Target, a polymerase/histidinol phosphatase N-terminal domain-containing protein from Elusimicrobiaceae (possibly a single domain of it): MPKVDLHTHSNFSDGTSTPEEVVLSALKTGITVYALTDHDTTDGVRRAAAVCKEHRILFTPGVEISTREHDHLHFTGYNLDLDNADFQAFLAQNRHNRQERIRQIIRQLQQAGVDITEQDVFSRAPNTVSRAHVADALKAKKIVSSRQEGFRKYLVPGQPGYVPSAGVTAIEAIQHIKRAGGIAVIAHPGIVAEHWNFPAWTEAGLDGVEVFYPAHTFTMRQDLLAIARKYGLLATAGSDYHGPQGGRNSTPGMQIPQSHYDKLLRKLFNR

Starting binder, a nanobody (VHH): EVQLVESGGGLVQAGGSLRLSCVASGITTSLDNMAWYRQPPGNERDWVATIDYRGPDYADSVKGRFTVSRDNAKNTLYLQMNSLEPEDTATYYCWDWILEIWGQGTLVTVSS

The two are predicted to dock like this:
């Protein structure tokens, strides 16, 4: 079965590896199709593209866009025009919305007596800041012993530093991807089933659904494939790899049936 | 503090059974998107089973021998392990896909 990965993260967002290191990790697993989908930025994409070209991996420019509806309601974009100024301004606005969320998290932690500053956090995130960077800052200050402890004690719902997701709506995310010439895909929909709105998303221009994802059981994948057939959506695949110590899958790559691989090649690469 | 605490590990003879528990404390809306992983001595962490709201899925190496289930009223995920083999020796971890946290692990040793 072919192996692909259209959902990976680098240290341009909340991953632990450089774009080059992520591609090299994916190469070791035998992938033939790759995208870097950092949160709300494309700044790592050209670096990943260069390594993919060198190693003959099919590459598409990608992004993962966060939404305000839920922490895990995300949309990936593919085949993006990276030079589209309106799209880059949109991403910058969504990164600004993230920065404001992170500032509120820091204020709440300070109110709870936690010794952490904006400098402690933002110095670690040269591009897209995230709760992972807050956890890493807490670790660096020895307030917690690991990124995981930072999330458990401070950053998940119900904890002192939790602030609900902020940013754009699902509809805005889809529309901006489409205006950039891109392919808009709902990421890991199985973990946000209570937020599904495929009729409205399809009307806004949704092109695909991430079916082949580590958290999706076989039955969930069949449900999502039925949705893909009903709405005429491309089924995509991705691991959501965040690098070593990233708290997720230890390696990138998703195996998919040949028929879905062929559909991916036609849609993303005109093959 | 949100915690996932595994228990039920121990030493067992080949062919035996164990039931692991993973108790979630601190907060959760549900255990709808959970997984079991295992780390054999000196090896990487391997996927064992996933459960979502549609039910469980298993790695080929454990299919038919392991059963995952959950009790949302008790915030507990279970792994029933039957017909254990020496190759099942590992530290077993639960993982929450929503909260993105690991448990601390429980050691299972299967002797020949």
């Amino acid at each position: 079965m072919p192996k692909v990965d259209l959902h990976t993260h680098s240290n341009f967002s909340d991953g632990t590896s450089t774009p080059e290191e992520v591609v090299l990790s994916a190469l070791k697993t035998g992938i033939t199709v790759y995208a870097l989908t950092d949160h709300d930025t494309t700044d790592g994409v050209r670096r990943a593209a260069a390594v993919c070209k060198e190693h003959r991996i099919l590459f598409t420019p990608g992004v993962e866009i966060s939404t305000r509806e839920h922490d895990h309601l995300h949309f990936t974009g593919y085949n993006l025009d990276l030079d589209n100024a309106d799209f880059q301004a949109f991403l910058a606005q969504n990164r600004h919305n993230r920065q404001e969320r992170i500032r509120q998290i820091i204020r709440q932690l300070q109110q709870a007596g936690v010794d952490i500053t904006e400098q402690d956090v933002f110095s670690r995130a040269p591009n897209t800041v995230s709760r992972a960077h807050v956890a890493d800052a807490l670790k660096a200050k020895k307030i917690v012993s690991s990124r995981q402890e930072g999330f458990r004690k401070y950053l998940v719902p119900g904890q002192p530093g939790y602030v609900p997701s902020a940013g754009v709506t699902a509809i805005e995310a889809i529309q901006h991807i489409k205006r950039a010439g891109g392919i808009a895909v709902i990421a890991h929909p199985g973990i946000v089933a209570e937020h599904w709105n495929f009729p409205a998303w399809t009307e806004a221009g949704l092109d695909g659904v991430e079916v082949f994802y580590p958290a999706h059981t076989f039955t969930m994948r069949q449900d999502l494939l039925a949705i893909a057939r009903k709405y005429g959506l491309l089924a995509t695949a991705g691991s959501d790899y965040h690098g070593p110590q990233g708290g997720r899958n230890s390696t990138p790559g998703m195996q998919i049936p040949q028929s879905h691989y062929d559909k991916l090649l036609r849609k993303l690469f005109n093959r | 503090e949100v915690q996932l605490v595994e228990s039920g590990g121990g030493l067992v003879q080949a062919g035996g059974s164990l039931r692991l528990s993973c108790v979630a404390s601190g907060i959760t809306t549900s255990l709808d998107n959970m997984a079991w992983y295992r780390q054999p001595p000196g090896n990487e962490r391997d996927w064992v089973a996933t459960i979502d709201y549609r039910g469980p899925d298993y790695a080929d190496s454990v299919k038919g021998r392991f059963t995952v289930s959950r009790d949302n009223a008790k915030n507990t995920l279970y792994l029933q392990m039957n017909s254990l083999e020496p190759e099942d020796t590992a530290t077993y971890y639960c993982w929450d896909w929503i909260l993105e946290i690991w448990g601390q692990g429980t050691l299972v040793t299967v002797s020949s």

The site comprised His72, a helix and loop spanning Gln148 to Gln159, and segments around Ile191, Tyr213 to Asp223, and Arg248. The binder's CDR2 lay along target residues 215 to 223, its CDR3 reached His72, Gln148, Val156 and Arg248, and its N-terminus met Arg152. Residues were numbered sequentially along each chain, not by an antibody scheme.

All structures and effects described here came from a prediction model, and real binding may differ. Each mutant was made from, and compared with, the best design up to that point, called the parent.

Mutating leucine 99 to isoleucine in CDR3 gave a mutant that ranked worse than the parent. Both side chains rested against the target's Val156, but the neighbouring binder residue Glu100 lost its backbone hydrogen bond to target Gln148. Isoleucine branches closer to the backbone than leucine, which may have disturbed the loop.

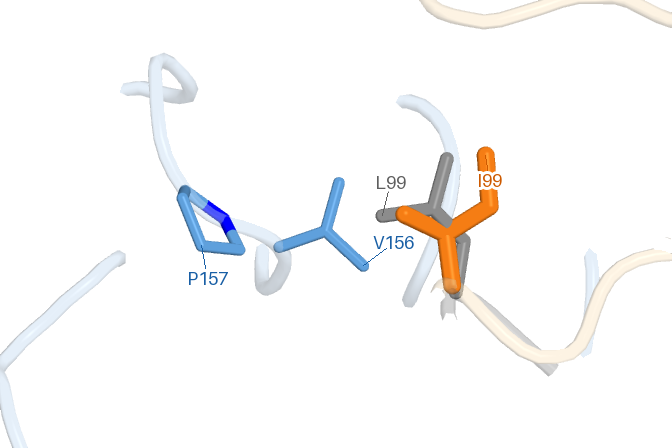
Leucine 99 to isoleucine beside target Val156 and Pro157, with the old side chain in gray, the new one in orange and target residues in blue. Only one of the repeated predictions is pictured each time, with dashes for its possible hydrogen bonds; only those that persist from model to model count as bonds in the text.

With glutamate 100 changed to aspartate, also in CDR3, the mutant scored far below the parent. Glu100 had lain against target His72, made the backbone hydrogen bond to Gln148 and formed a salt bridge with Arg248. The mutant could not be placed reliably on the target. Aspartate keeps the charge but is one methylene shorter, so reach probably mattered as well as charge.

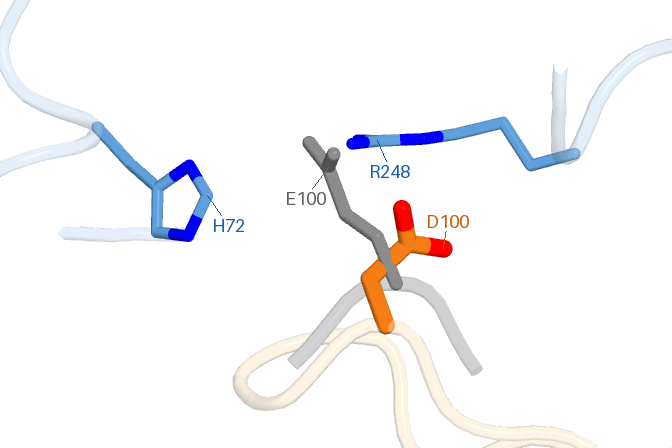
Glutamate 100 to aspartate, with target His72 and Arg248.

The predicted effect of changing arginine 54 to serine in CDR2 was strongly negative. Arg54 had extended across target Thr219 and Met220 to form a salt bridge with Asp223, and without it the model found no dependable binding arrangement. Serine is short and neutral, and presumably could replace neither the charge pairing nor the surface contact.

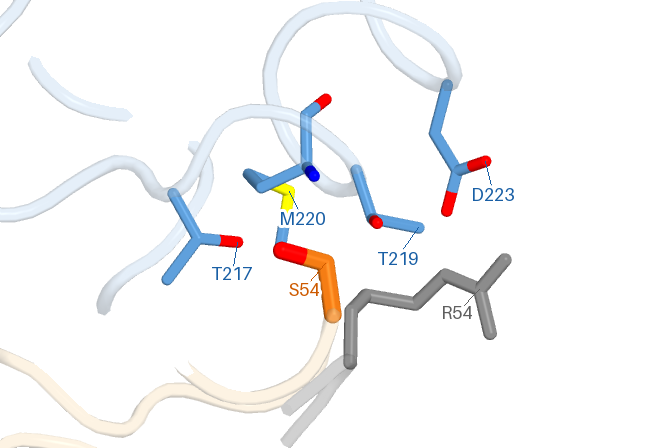
Arginine 54 to serine, overlaid on the parent's pose, with target Thr217, Thr219, Met220 and Asp223.

The mutant carrying proline 56 to threonine in CDR2 ranked better and became the parent. Either residue only grazed target Thr217, so direct contact did not explain the gain. Nearby, the binder's Asp57 came to rest against target Phe218, while its Asp52 lost contact with Met220. Removing the rigid proline ring may have let the loop settle differently.

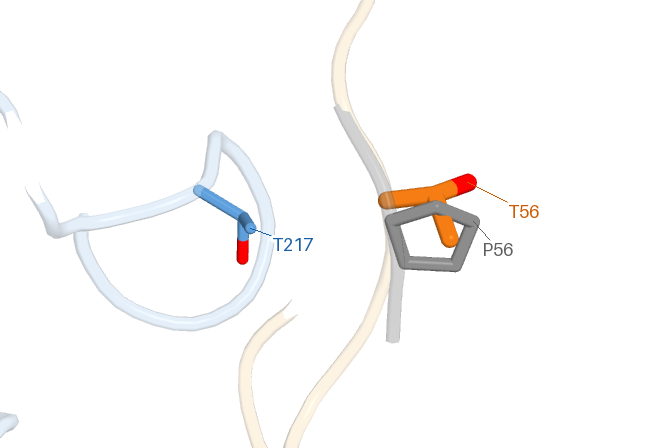
Proline 56 to threonine, near target Thr217.

Changing asparagine 33 to phenylalanine in CDR1 was expected to hurt. Asn33 had touched target Ile191, and the ring extended this contact to Gly190 and Met220. Elsewhere, the binder's Arg45 gained a backbone hydrogen bond to target Ser250 and its Trp97 met Arg248, but its Asp57 no longer leaned on Phe218. The bulky ring may have shifted the binder enough to offset the added contact.

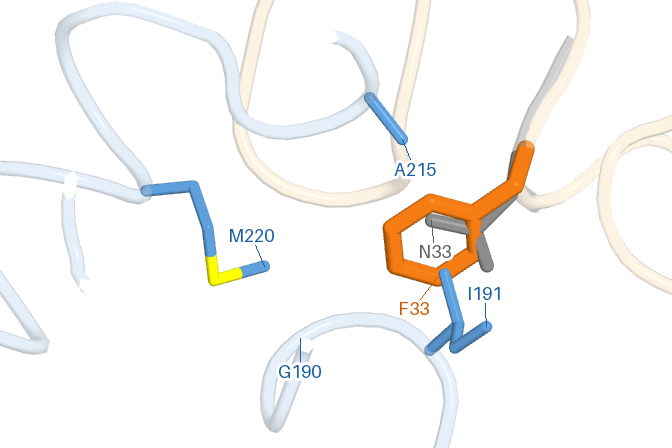
Asparagine 33 to phenylalanine, with target Gly190, Ile191, Ala215 and Met220.

Replacing tryptophan 97 with phenylalanine in CDR3 had a negative predicted effect. The smaller ring still covered target Pro214 and Ala215. Framework residues Glu44 and Trp102 picked up contacts with target Ser250 and Gly247, respectively, but the binder lost the backbone hydrogen bond from Glu1 to Gln159 and the contact of Asp57 with Phe218. The broader indole ring may have seated the binder more securely.

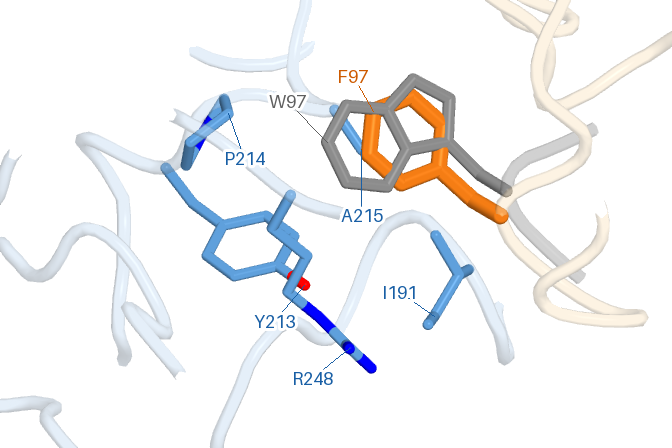
Tryptophan 97 to phenylalanine, with target Ile191, Tyr213, Pro214, Ala215 and Arg248.

The mutation of isoleucine 101 to threonine in CDR3 scored below the parent. Ile101 had lain against target Arg152, whereas threonine only brushed Arg152 and Gln148. Despite added contacts for the binder's Trp97 and Trp102, the backbone hydrogen bonds from Trp102 to target Gln148 and from Glu1 to Gln159 disappeared, as did the packing of Asp57 against Phe218. Arginine has a nonpolar stem, which the smaller, more polar threonine probably covered less well.

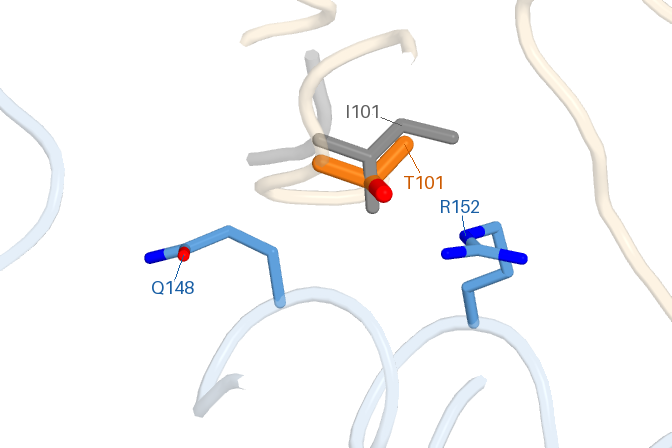
Isoleucine 101 to threonine, with target Gln148 and Arg152.

Changing asparagine 33 to valine in CDR1 was expected to help, and this mutant became the parent, retaining Thr56. Valine touched target Ile191, as asparagine had. The binder's Tyr37 and Thr50 gained contacts with target Asn249 and Thr217, while its Trp95 and Ile98 lost those with Gly247 and Ile191. Together with the phenylalanine result, this suggested that Ile191 suited a nonpolar partner, provided it was compact.

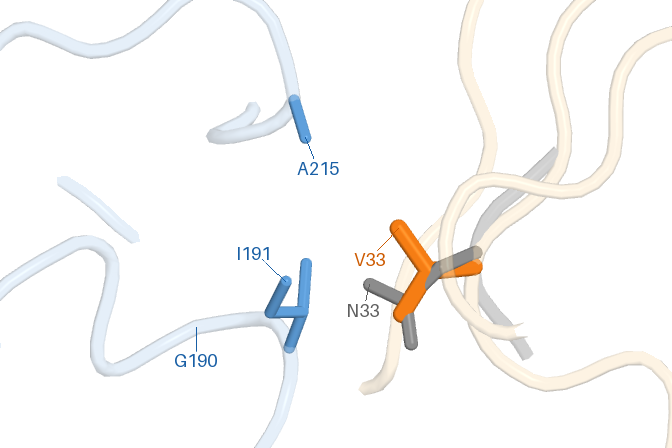
Asparagine 33 to valine, with target Gly190, Ile191 and Ala215.

For glycine 55 to serine in CDR2, the predicted effect was positive, and the mutation was carried forward with Val33 and Thr56. Glycine had made only marginal contact with target Thr217, whereas serine hydrogen-bonded to it and touched Thr219. The binder's Thr28 also gained a hydrogen bond to the backbone of target Pro157. In exchange, Asp52 gave up its bond to the Thr217 backbone, and Arg54 and Tyr37 lost contact with target Thr219 and Asn249. A small hydroxyl side chain appeared well matched to this pair of threonines.

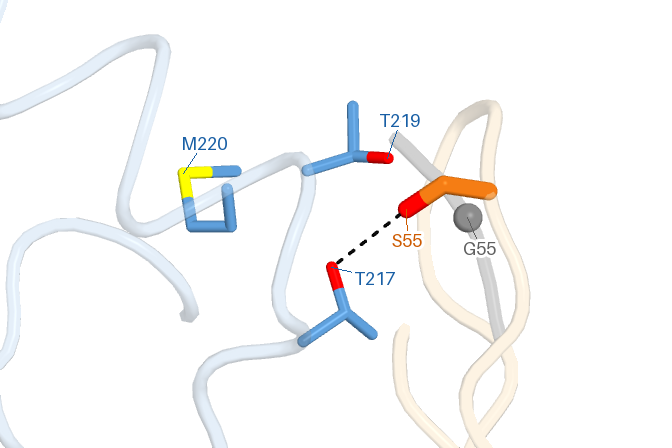
Glycine 55 to serine, with target Thr217, Thr219 and Met220.

When aspartate 57 was changed to lysine in CDR2, the mutant ranked far worse. Asp57 had sat against target Thr217 and hydrogen-bonded to the backbone of Phe218, and the lysine mutant yielded no trustworthy model of the complex. A carboxylate can accept a hydrogen bond from a backbone amide, which the longer, positively charged lysine cannot, and this was a likely cause.

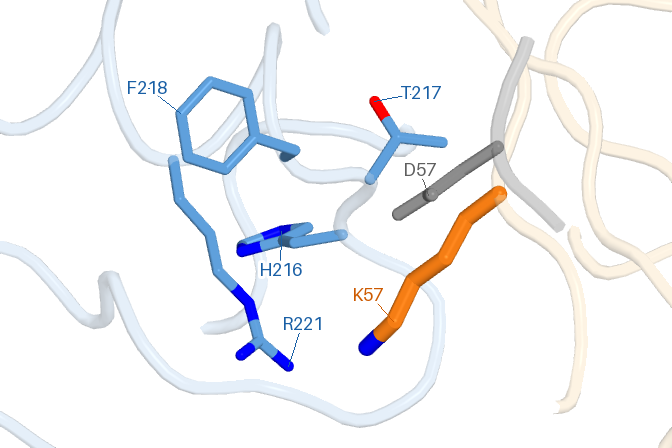
Aspartate 57 to lysine, with target His216, Thr217, Phe218 and Arg221.

Substituting leucine 99 with phenylalanine in CDR3 produced a mutant that scored below the parent. The ring kept the contact with target Val156 and added Pro157, and the binder's Val33, Tyr53 and Ile98 also gained contacts. However, its Thr28 lost the hydrogen bond to the Pro157 backbone, and its Trp95 parted from target Arg248. Since isoleucine had also ranked worse, the position seemed to depend on leucine's shape as well as its hydrophobicity.

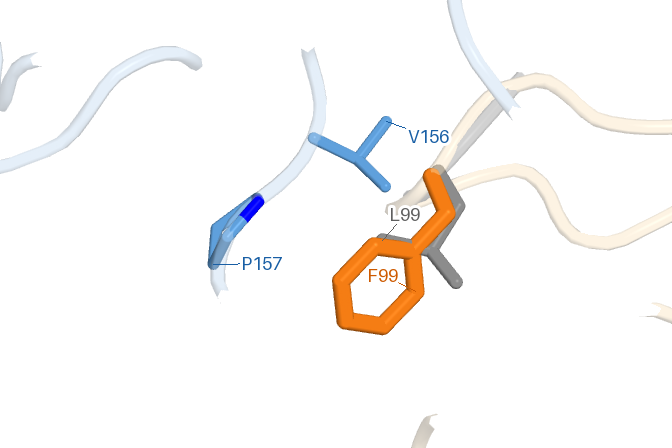
Leucine 99 to phenylalanine, with target Val156 and Pro157.

Mutating glycine 26 to histidine in CDR1 was expected to hurt. Glycine had lain just within reach of target Gln159, while histidine made no consistent contact with the target, and the binder's Thr28 lost its hydrogen bond to Pro157. Glycine permits backbone angles that other residues disfavor, so the change may have reshaped the start of the loop.

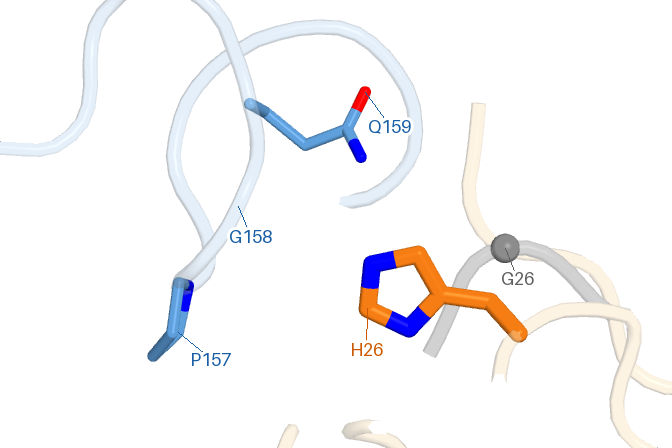
Glycine 26 to histidine, near target Pro157, Gly158 and Gln159.

The mutant with isoleucine 101 changed to asparagine in CDR3 scored far below the parent. Asparagine still touched target Arg152, and the binder's Gln3, Tyr53 and Ile98 gained contacts. At the N-terminus, however, Glu1 lost its packing against Arg152 and its backbone hydrogen bond to Gln159, and Val2 left target Val156. As with threonine, a polar residue here seemed to unsettle the adjoining framework contacts.

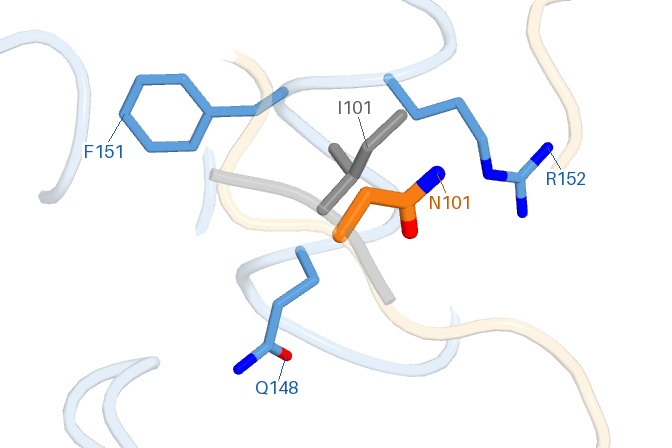
Isoleucine 101 to asparagine, with target Gln148, Phe151 and Arg152.

Changing threonine 50 to isoleucine in CDR2 was predicted to be about neutral, and the parent was kept. Thr50 had rested against target Thr217, whereas isoleucine rested against Ala215. One contact apparently substituted for the other, suggesting that the hydroxyl was dispensable here.

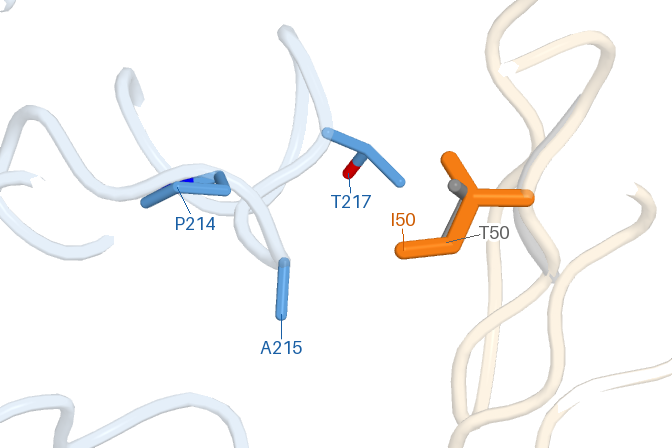
Threonine 50 to isoleucine, with target Pro214, Ala215 and Thr217.

The best design combined asparagine 33 to valine, glycine 55 to serine and proline 56 to threonine. It ranked far better than the starting nanobody, and its interface was predicted with confidence, although it left the binder's Asp32 near the like charge of target Glu194.

Final design: EVQLVESGGGLVQAGGSLRLSCVASGITTSLDVMAWYRQPPGNERDWVATIDYRSTDYADSVKGRFTVSRDNAKNTLYLQMNSLEPEDTATYYCWDWILEIWGQGTLVTVSS

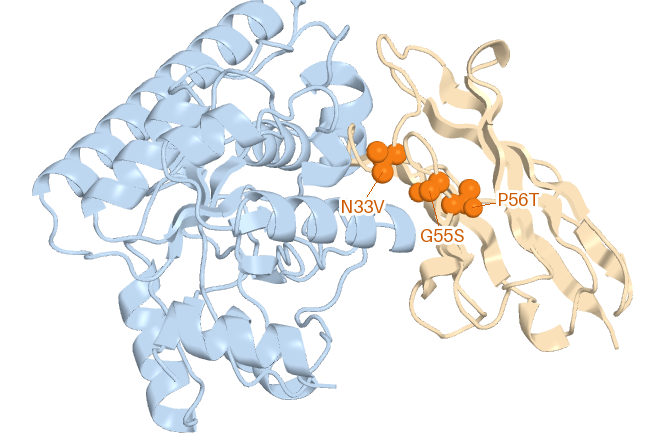
The final complex, with the target in pale blue, the binder in pale orange and the side chains that differ from the start as orange spheres.

Overall, the predictions favored a binder that held the target through both CDR2 and CDR3. In CDR2, they favored arginine at 54 to pair with target Asp223, serine at 55 to hydrogen-bond with Thr217, and aspartate at 57 for the Phe218 backbone. Threonine was preferred to proline at 56, and position 50 accepted threonine or isoleucine. In CDR3, they favored the full length of glutamate at 100 for target Arg248, tryptophan at 97 over Pro214 and Ala215, leucine at 99 against Val156, and nonpolar isoleucine at 101 against Arg152. In CDR1, compact valine at 33 suited target Ile191, and glycine was preferred to histidine at 26.

The changes most strongly disfavored were shortening Glu100, replacing Arg54 with a small neutral residue, reversing the charge of Asp57 and placing asparagine at 101. Phenylalanine at 33 or 99 also ranked worse despite touching more of the target, so the predictions favored side chains that fitted their positions over those that simply added contact.